Mutations in a minibinder against the methyltransferase RsmD

The target is 16S rRNA (guanine(966)-N(2))-methyltransferase RsmD from Pseudomonadota.

Target sequence: MRIVGGALGGRPLVAPKGRETRPTTDRTRESLFNILTHRADLSLEGARILDLFAGSGALGFEAISRGGAFCLFVDIAAGARGAIRENQMALGLAGRTRLHRRSATALGPKPSGMGPPFDLAFLDPPYGEGFVAPALDALRSGQWMATGALVVAEMAQTDETPQVTGYALDDERRFGDTKIVFLIVEEGL

Starting binder sequence: DDEFDPFDDEAVETLRSYADRLGAAGRYEEAIRAAEEMIRFTRSPRYREAAREVRARYRRRLAEARR

Folding the sequences together gives this model.
Amino acid sequence: MRIVGGALGGRPLVAPKGRETRPTTDRTRESLFNILTHRADLSLEGARILDLFAGSGALGFEAISRGGAFCLFVDIAAGARGAIRENQMALGLAGRTRLHRRSATALGPKPSGMGPPFDLAFLDPPYGEGFVAPALDALRSGQWMATGALVVAEMAQTDETPQVTGYALDDERRFGDTKIVFLIVEEGL
Amino acid sequence: DDEFDPFDDEAVETLRSYADRLGAAGRYEEAIRAAEEMIRFTRSPRYREAAREVRARYRRRLAEARR
């Protein structure tokens, strides 16, 4: 597994040890970031990124490589946290990344020390667990995302696209057996 | 709650095991740099001291390998 593009392109990433985390393929990640870099409503340069269910951190590290300013990784699995720390150290990114040991479906309020709200979030939960909607709710209730921010959720191709208060469906793309859903964070009531 | 350290209680164990694997492969400069990241960015005196110990270990091994 490798970072595909940007300043760190070609650098290897270690995968979590222990229970298998299903990694997004390098080809799927390349296709996703081609879509992201061509969006008029998102600039990866300077973006603050939130990587939920981070696994190896591949999505967040890719966003950093392509100009992201900061990434917060969230994963409750010890294997995932170990891989993210190893990748963080190998890439020299301690100054631009943080790791948060929380459940992505129970984040609580964004801490004041975490800085401004996030511009881009990745949600790549285990399939079939129903975690996407609760994670979207947790992001909203905790005020983690800026109004107009982009949330990118990966799910099985056959999963229903979530309809969750506070988000507008912007786009939906298929990549083999997976589906990627693009959601825009709406202004709250 | 107001500030986050980029490292936590598990990070010292990760640094030690990662640096030891690098050291076993003769990659001493990378082990030193991994320790220097923790030294530079942690706010914990305990984490900083642990990282200084790793750095000293692999600085010595680098110097020995250079004759």
């Amino acid at each position: 597994m490798r970072i595909v593009g940007g300043a760190l392109g070609g650098r290897p990433l270690v995968a979590p040890k222990g229970r298998e985390t299903r990694p997004t393929t390098d080809r799927t990640r390349e296709s996703l970031f081609n879509i992201l870099t061509h969006r008029a409503d998102l600039s990866l340069e300077g973006a603050r990124i939130l990587d939920l269910f981070a696994g190896s951190g591949a999505l967040g590290f890719e966003a950093i490589s392509r100009g992201g300013a900061f990434c917060l990784f969230v994963d409750i699995a010890a294997g995932a946290r170990g891989a993210i720390r190893e990748n963080q150290m190998a890439l020299g990114l301690a100054g631009r990344t943080r790791l948060h040991r929380r459940s992505a479906t129970a984040l609580g309020p964004k801490p004041s020390g975490m800085g401004p709200p996030f511009d881009l979030a990745f949600l790549d939960p285990p399939y079939g667990e129903g975690f996407v909607a609760p994670a979207l709710d947790a992001l909203r209730s905790g005020q983690w995302m800026a109004t107009g921010a982009l949330v990118v959720a990966e799910m099985a191709q056959t999963d229903e696209t979530p309809q969750v208060t506070g988000y507008a469906l912007d786009d939906e793309r298929r990549f083999g057996d997976t589906k990627i859903v693009f959601l825009i964070v709406e202004e709250g009531l | 709650d107001d500030e986050f350290d980029p490292f936590d209680d598990e990070a010292v164990e990760t640094l030690r095991s990662y640096a030891d694997r690098l050291g076993a492969a003769g990659r001493y400069e990378e082990a030193i740099r991994a320790a220097e990241e923790m030294i530079r960015f942690t706010r914990s005196p305990r984490y900083r001291e642990a990282a200084r110990e790793v750095r000293a270990r692999y600085r010595r091994r680098l110097a020995e390998a250079r004759r």

All structures and binding effects described here are computed predictions, and none has been measured.

The first mutant changes binder P to L at position 6, Y to V at position 18 and F to L at position 41. P6 only grazes the target, whereas Y18 rests on target E86, M89 and A90, and F41 on target A94 and G95. When these mutations enter the starting design, predicted binding declines sharply. No reliable bound arrangement emerges. The loss of aromatic surface is a plausible cause, though no single mutation can be blamed.

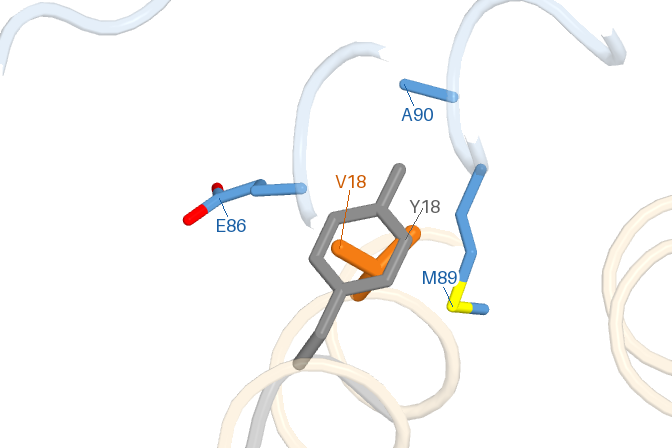
Y to V at position 18 is shown with the old side chain gray, the new one orange, and target E86, M89 and A90 blue. In every panel, a dashed line is a polar contact in that particular model; the discussion ignores those that don't recur across predictions.

The second mutant changes E to K at position 3, D to S at position 5 and D to F at position 8. Binder E3 and D5 brush target G113 and R98, respectively, while D8 forms a salt bridge with target R85. In silico, the combination should greatly lower affinity. The binder cannot be placed with confidence, perhaps because it loses acidic groups facing target arginines.

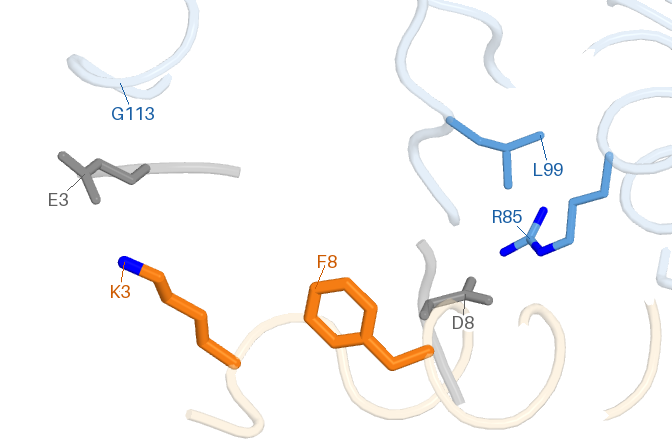
E to K at position 3 and D to F at position 8 are overlaid on the earlier pose near target R85, L99 and G113.

The third mutant changes only E to P at position 3, where the glutamate lightly contacts target G113. Binding rises, per the model, and this becomes the best design so far. P3 makes no lasting contact, but binder F4 gains a backbone hydrogen bond to target R98, and binder T14 settles against target E86. Proline may help by restraining the loop or by removing an unfavorable charge.

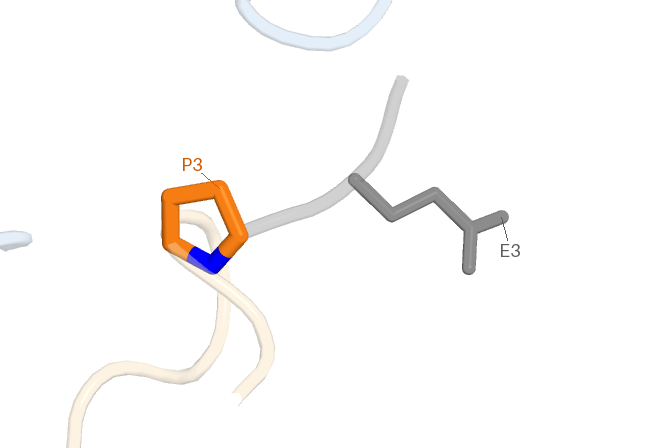
E to P at position 3 is shown with the old binder overlaid on the new pose.

The fourth mutant changes P to Y at position 3, A to D at position 11 and R to E at position 52. Of the original residues, only A11 has a steady partner, target R85. Were the binder to take on these mutations, the expected result would be a loss of binding. Y3 meets target P111 and D11 pairs with R85, but binder D8 loses its bridge to R85, and F4 its hydrogen bond to target R98. The aspartates may compete for the same arginine.

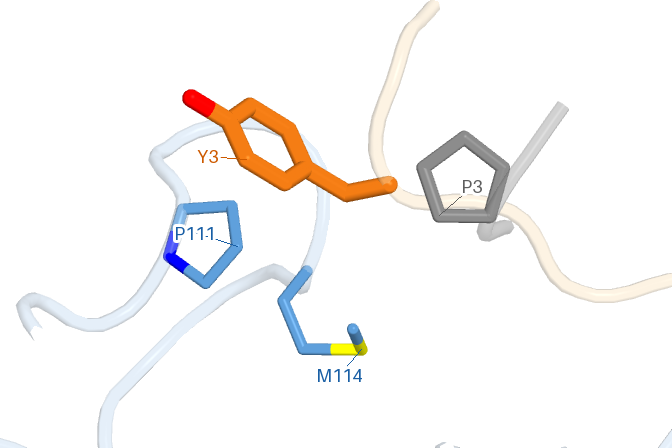
P to Y at position 3 is shown beside target P111 and M114.

The fifth mutant changes D to P at position 5, A to M at position 34 and F to L at position 41. D5 skims target R98, A34 skims target M89, and F41 covers target A94 and G95. When these are introduced into the best design so far, modelled binding falls steeply. M34 packs against M89 and L41 keeps the partners of F41, but the binder shifts, separating its F7 from target A94 and breaking the F4 hydrogen bond. The new packing apparently cannot offset the disturbed loop.

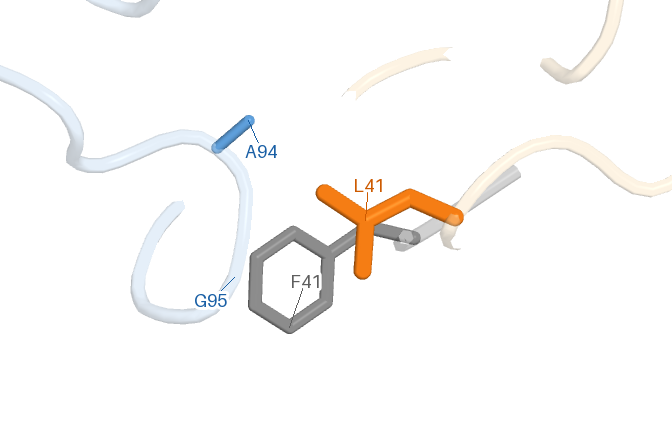
F to L at position 41 is shown against target A94 and G95.

The sixth mutant changes P to N at position 6, A to D at position 11 and M to Q at position 38. P6 lies against target R98 and A11 against target R85, while M38 just reaches target M89. In silico, this set should leave affinity about the same, and it is not kept. In a shifted pose, D11 bridges to R85 and Q38 hydrogen bonds to target Q88. These gains may balance the lost contacts of binder F4 with R98 and of binder F7 with target A94.

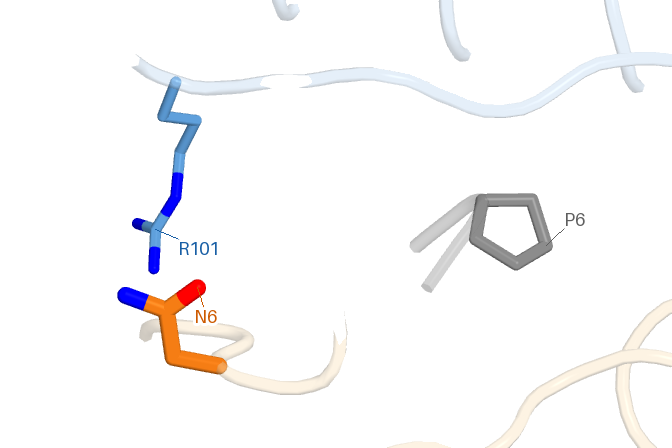
P to N at position 6 appears near target R101, with the old binder overlaid on the new pose.

The seventh mutant changes P to Y at position 3, A to D at position 11 and Y to M at position 58. A11 touches target R85, while P3 and Y58 lack steady partners. Binding rises, per the model, and all three mutations are carried forward. The binder repositions, with Y3 on target M114 and D11 bridging target R85 and R101. Binder D5 now engages R85 and the backbone of target L99. Acidic groups probably suit this arginine-rich patch. This design differs from the fourth mutant only at positions 52 and 58, neither in steady contact, so direct contacts there do not explain the opposite outcomes.

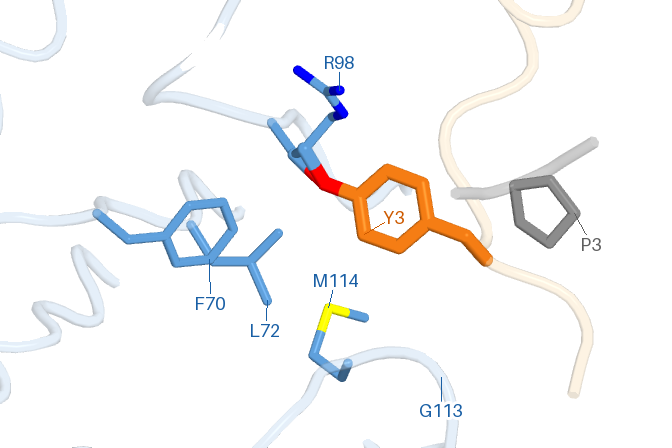
P to Y at position 3 appears near target L72, R98 and M114, with the old binder overlaid on the new pose.

The eighth mutant changes D to I at position 11, E to L at position 37 and M to Q at position 38. D11 pairs with target R85 and R101, E37 lies on target G92 and A94, and M38 on target M89. Were the binder to adopt these, the predicted result would be a large loss of binding. No dependable complex is obtained. Losing the D11 salt bridges may contribute, but that effect is not isolated.

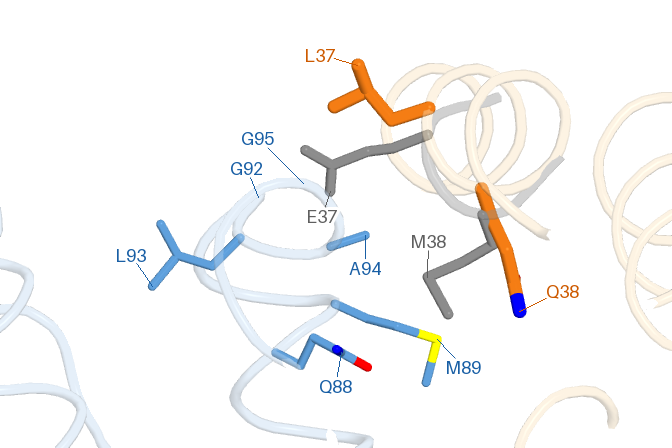
E to L at position 37 and M to Q at position 38 are overlaid on the earlier pose near target M89, G92 and A94.

The ninth mutant changes P to N at position 6, T to I at position 14 and M to Q at position 38. P6 grazes target R101, T14 skims the target helix around R85, and M38 rests on target M89. With these mutations in place, computed binding declines. I14 packs against R85 and Q38 stays on M89, but binder D5 loses its hold on target L99. The bulkier isoleucine may unsettle the loop, since the other two mutations appeared in the neutral sixth mutant, albeit on a different background.

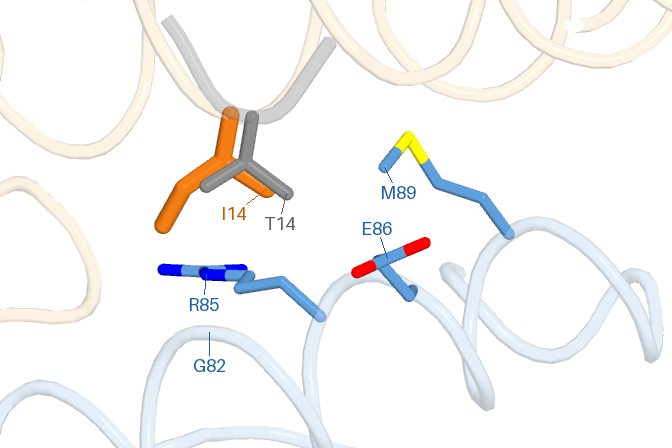
T to I at position 14 is shown with target G82, R85, E86 and M89.

The tenth mutant changes Y to L at position 3, F to M at position 4 and A to Q at position 34. Y3 sits on target M114, F4 has no stable partner at this stage, and A34 brushes target M89. In silico, these mutations should lower affinity substantially. The binder's placement becomes uncertain. The loop may need its aromatic rings, or glutamine may crowd M89.

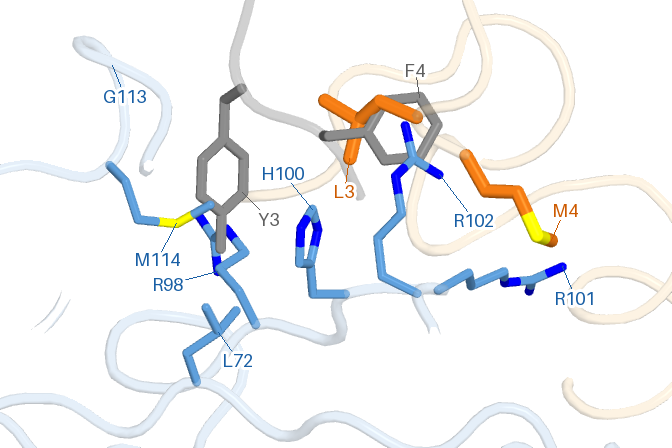
Y to L at position 3 and F to M at position 4 are overlaid on the earlier pose near target L72, H100 and M114.

The eleventh mutant changes only Y to E at position 3, replacing the ring that lies on target M114. Binding drops sharply, per the model. E3 finds no steady partner, binder D11 loses target R101, and binder R43 comes close to the like-charged target R98. Since proline also outperforms glutamate without making contact, an acid may be unfavorable here beyond the packing it forfeits.

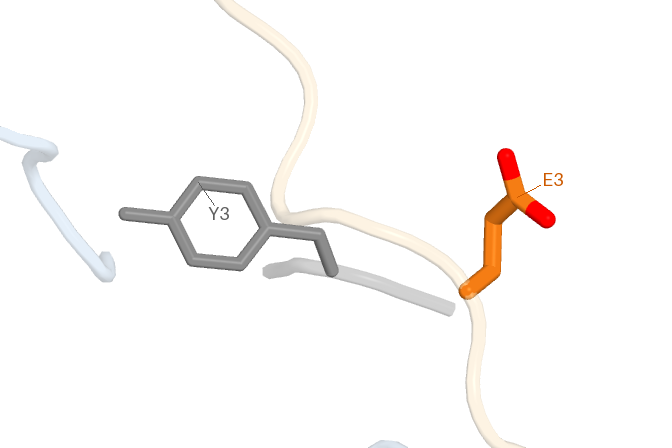
Y to E at position 3 is shown with the old binder overlaid on the new pose.

The twelfth mutant changes D to G at position 5, P to N at position 6 and A to D at position 56. D5 engages target R85, R98 and L99, P6 grazes target R101, and A56 has no steady contact. Were the binder to take these on, the expected result would be an improvement in binding, and the mutant becomes the best design so far. The backbones of G5 and N6 hydrogen bond to R85, and G5 also bonds to the L99 backbone. Binder F4 settles on target L72, P111 and M114, although D11 loses target R101. A more pliable loop probably lets the main chain fit the target and seat F4.

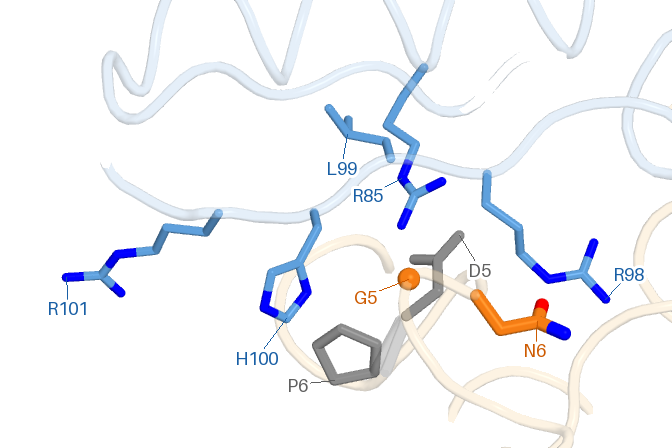
D to G at position 5 and P to N at position 6 are shown with target R85 and R98 through R101.

The thirteenth mutant changes E to D at position 37, which lies against target G92 and A94. When this mutation is introduced, predicted binding declines. D37 only just reaches G92. Because the charge is unchanged, side-chain length is the likely requirement.

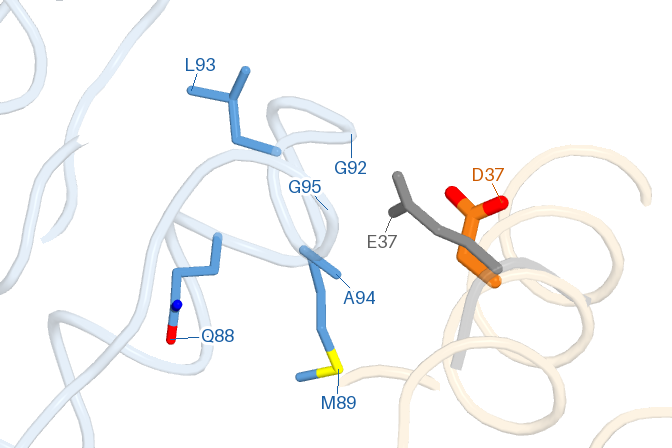
E to D at position 37 is shown near target M89, G92 and A94.

The fourteenth mutant changes Y to V at position 18, which covers target E86, M89 and A90. In silico, this mutation alone should greatly reduce affinity. V18 touches the same residues, so no lost partner explains the decline. A small branched side chain presumably buries much less of the target helix than the ring does.

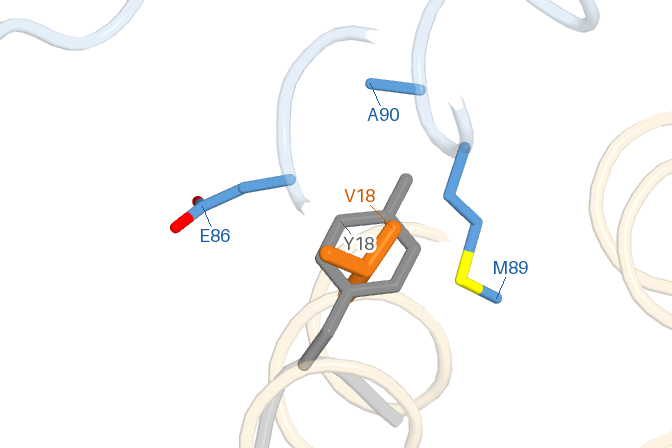
Y to V at position 18 is shown against target E86, M89 and A90.

The fifteenth mutant changes G to D at position 5, N to L at position 6 and F to L at position 41. G5 bonds to target R85 and L99, N6 contacts target R85 and R98, and F41 covers target A94 and G95. Binding drops steeply, per the model. D5 makes no steady contact, L6 keeps only the backbone bond to R85, and L41 keeps only A94. Both the loop fit and the lost ring may matter. Every mutant carrying L41 fares far worse, but none tests it alone.

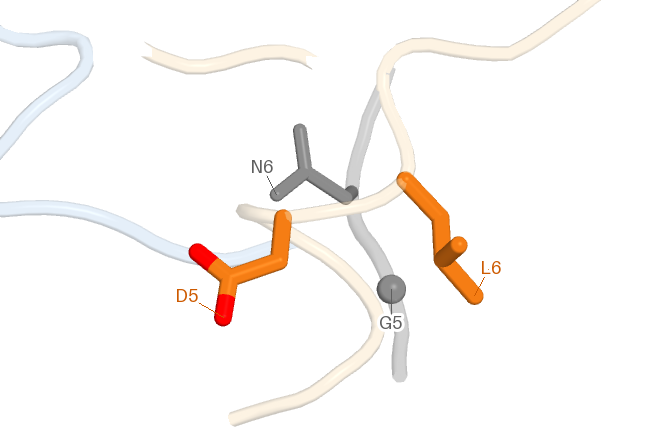
G to D at position 5 and N to L at position 6 are shown with the old binder overlaid on the new pose.

The best design overall is the twelfth mutant, which differs from the start by Y3, G5, N6, D11, D56 and M58. It is predicted to bind far better than the starting design, with a confidently modelled interface.

Final binder sequence: DDYFGNFDDEDVETLRSYADRLGAAGRYEEAIRAAEEMIRFTRSPRYREAAREVRDRMRRRLAEARR

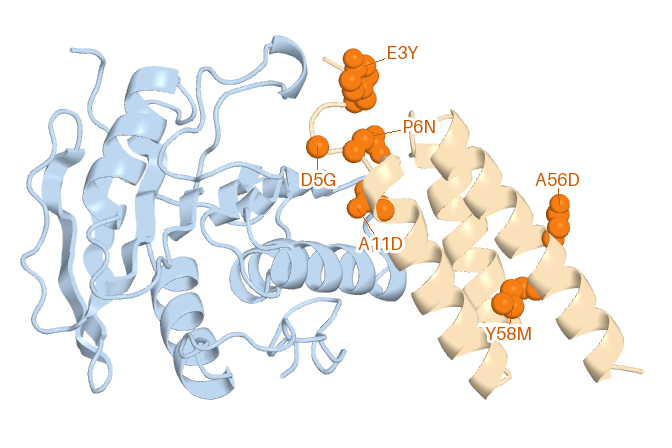
The final complex shows the target in pale blue and the binder in pale orange, with side chains that differ from the start as orange spheres.

The predictions favor a binder that combines aromatic packing with polar partners for the target's arginines. In the binder loop, they favor tyrosine over glutamate at position 3, F4 against target L72, H100, P111 and M114, and F7 against target R85, Q88, M89 and A94. Glycine and asparagine at positions 5 and 6, introduced together, offer backbone hydrogen bonds to target R85 and L99. In the first binder helix, position 18 appears to need a large ring over target M89, while E10, D11 and R21 complement target R81, R85 and E86, respectively. In the second, M38 meets target M89, and the long E37 and aromatic F41 cover the target loop from G92 to G95. D56 and M58 have no demonstrated role. The predictions argue against glutamate at position 3, valine at position 18 and aspartate at position 37, and less directly against leucine at position 41 or hydrophobic replacements for the acids that face target R85.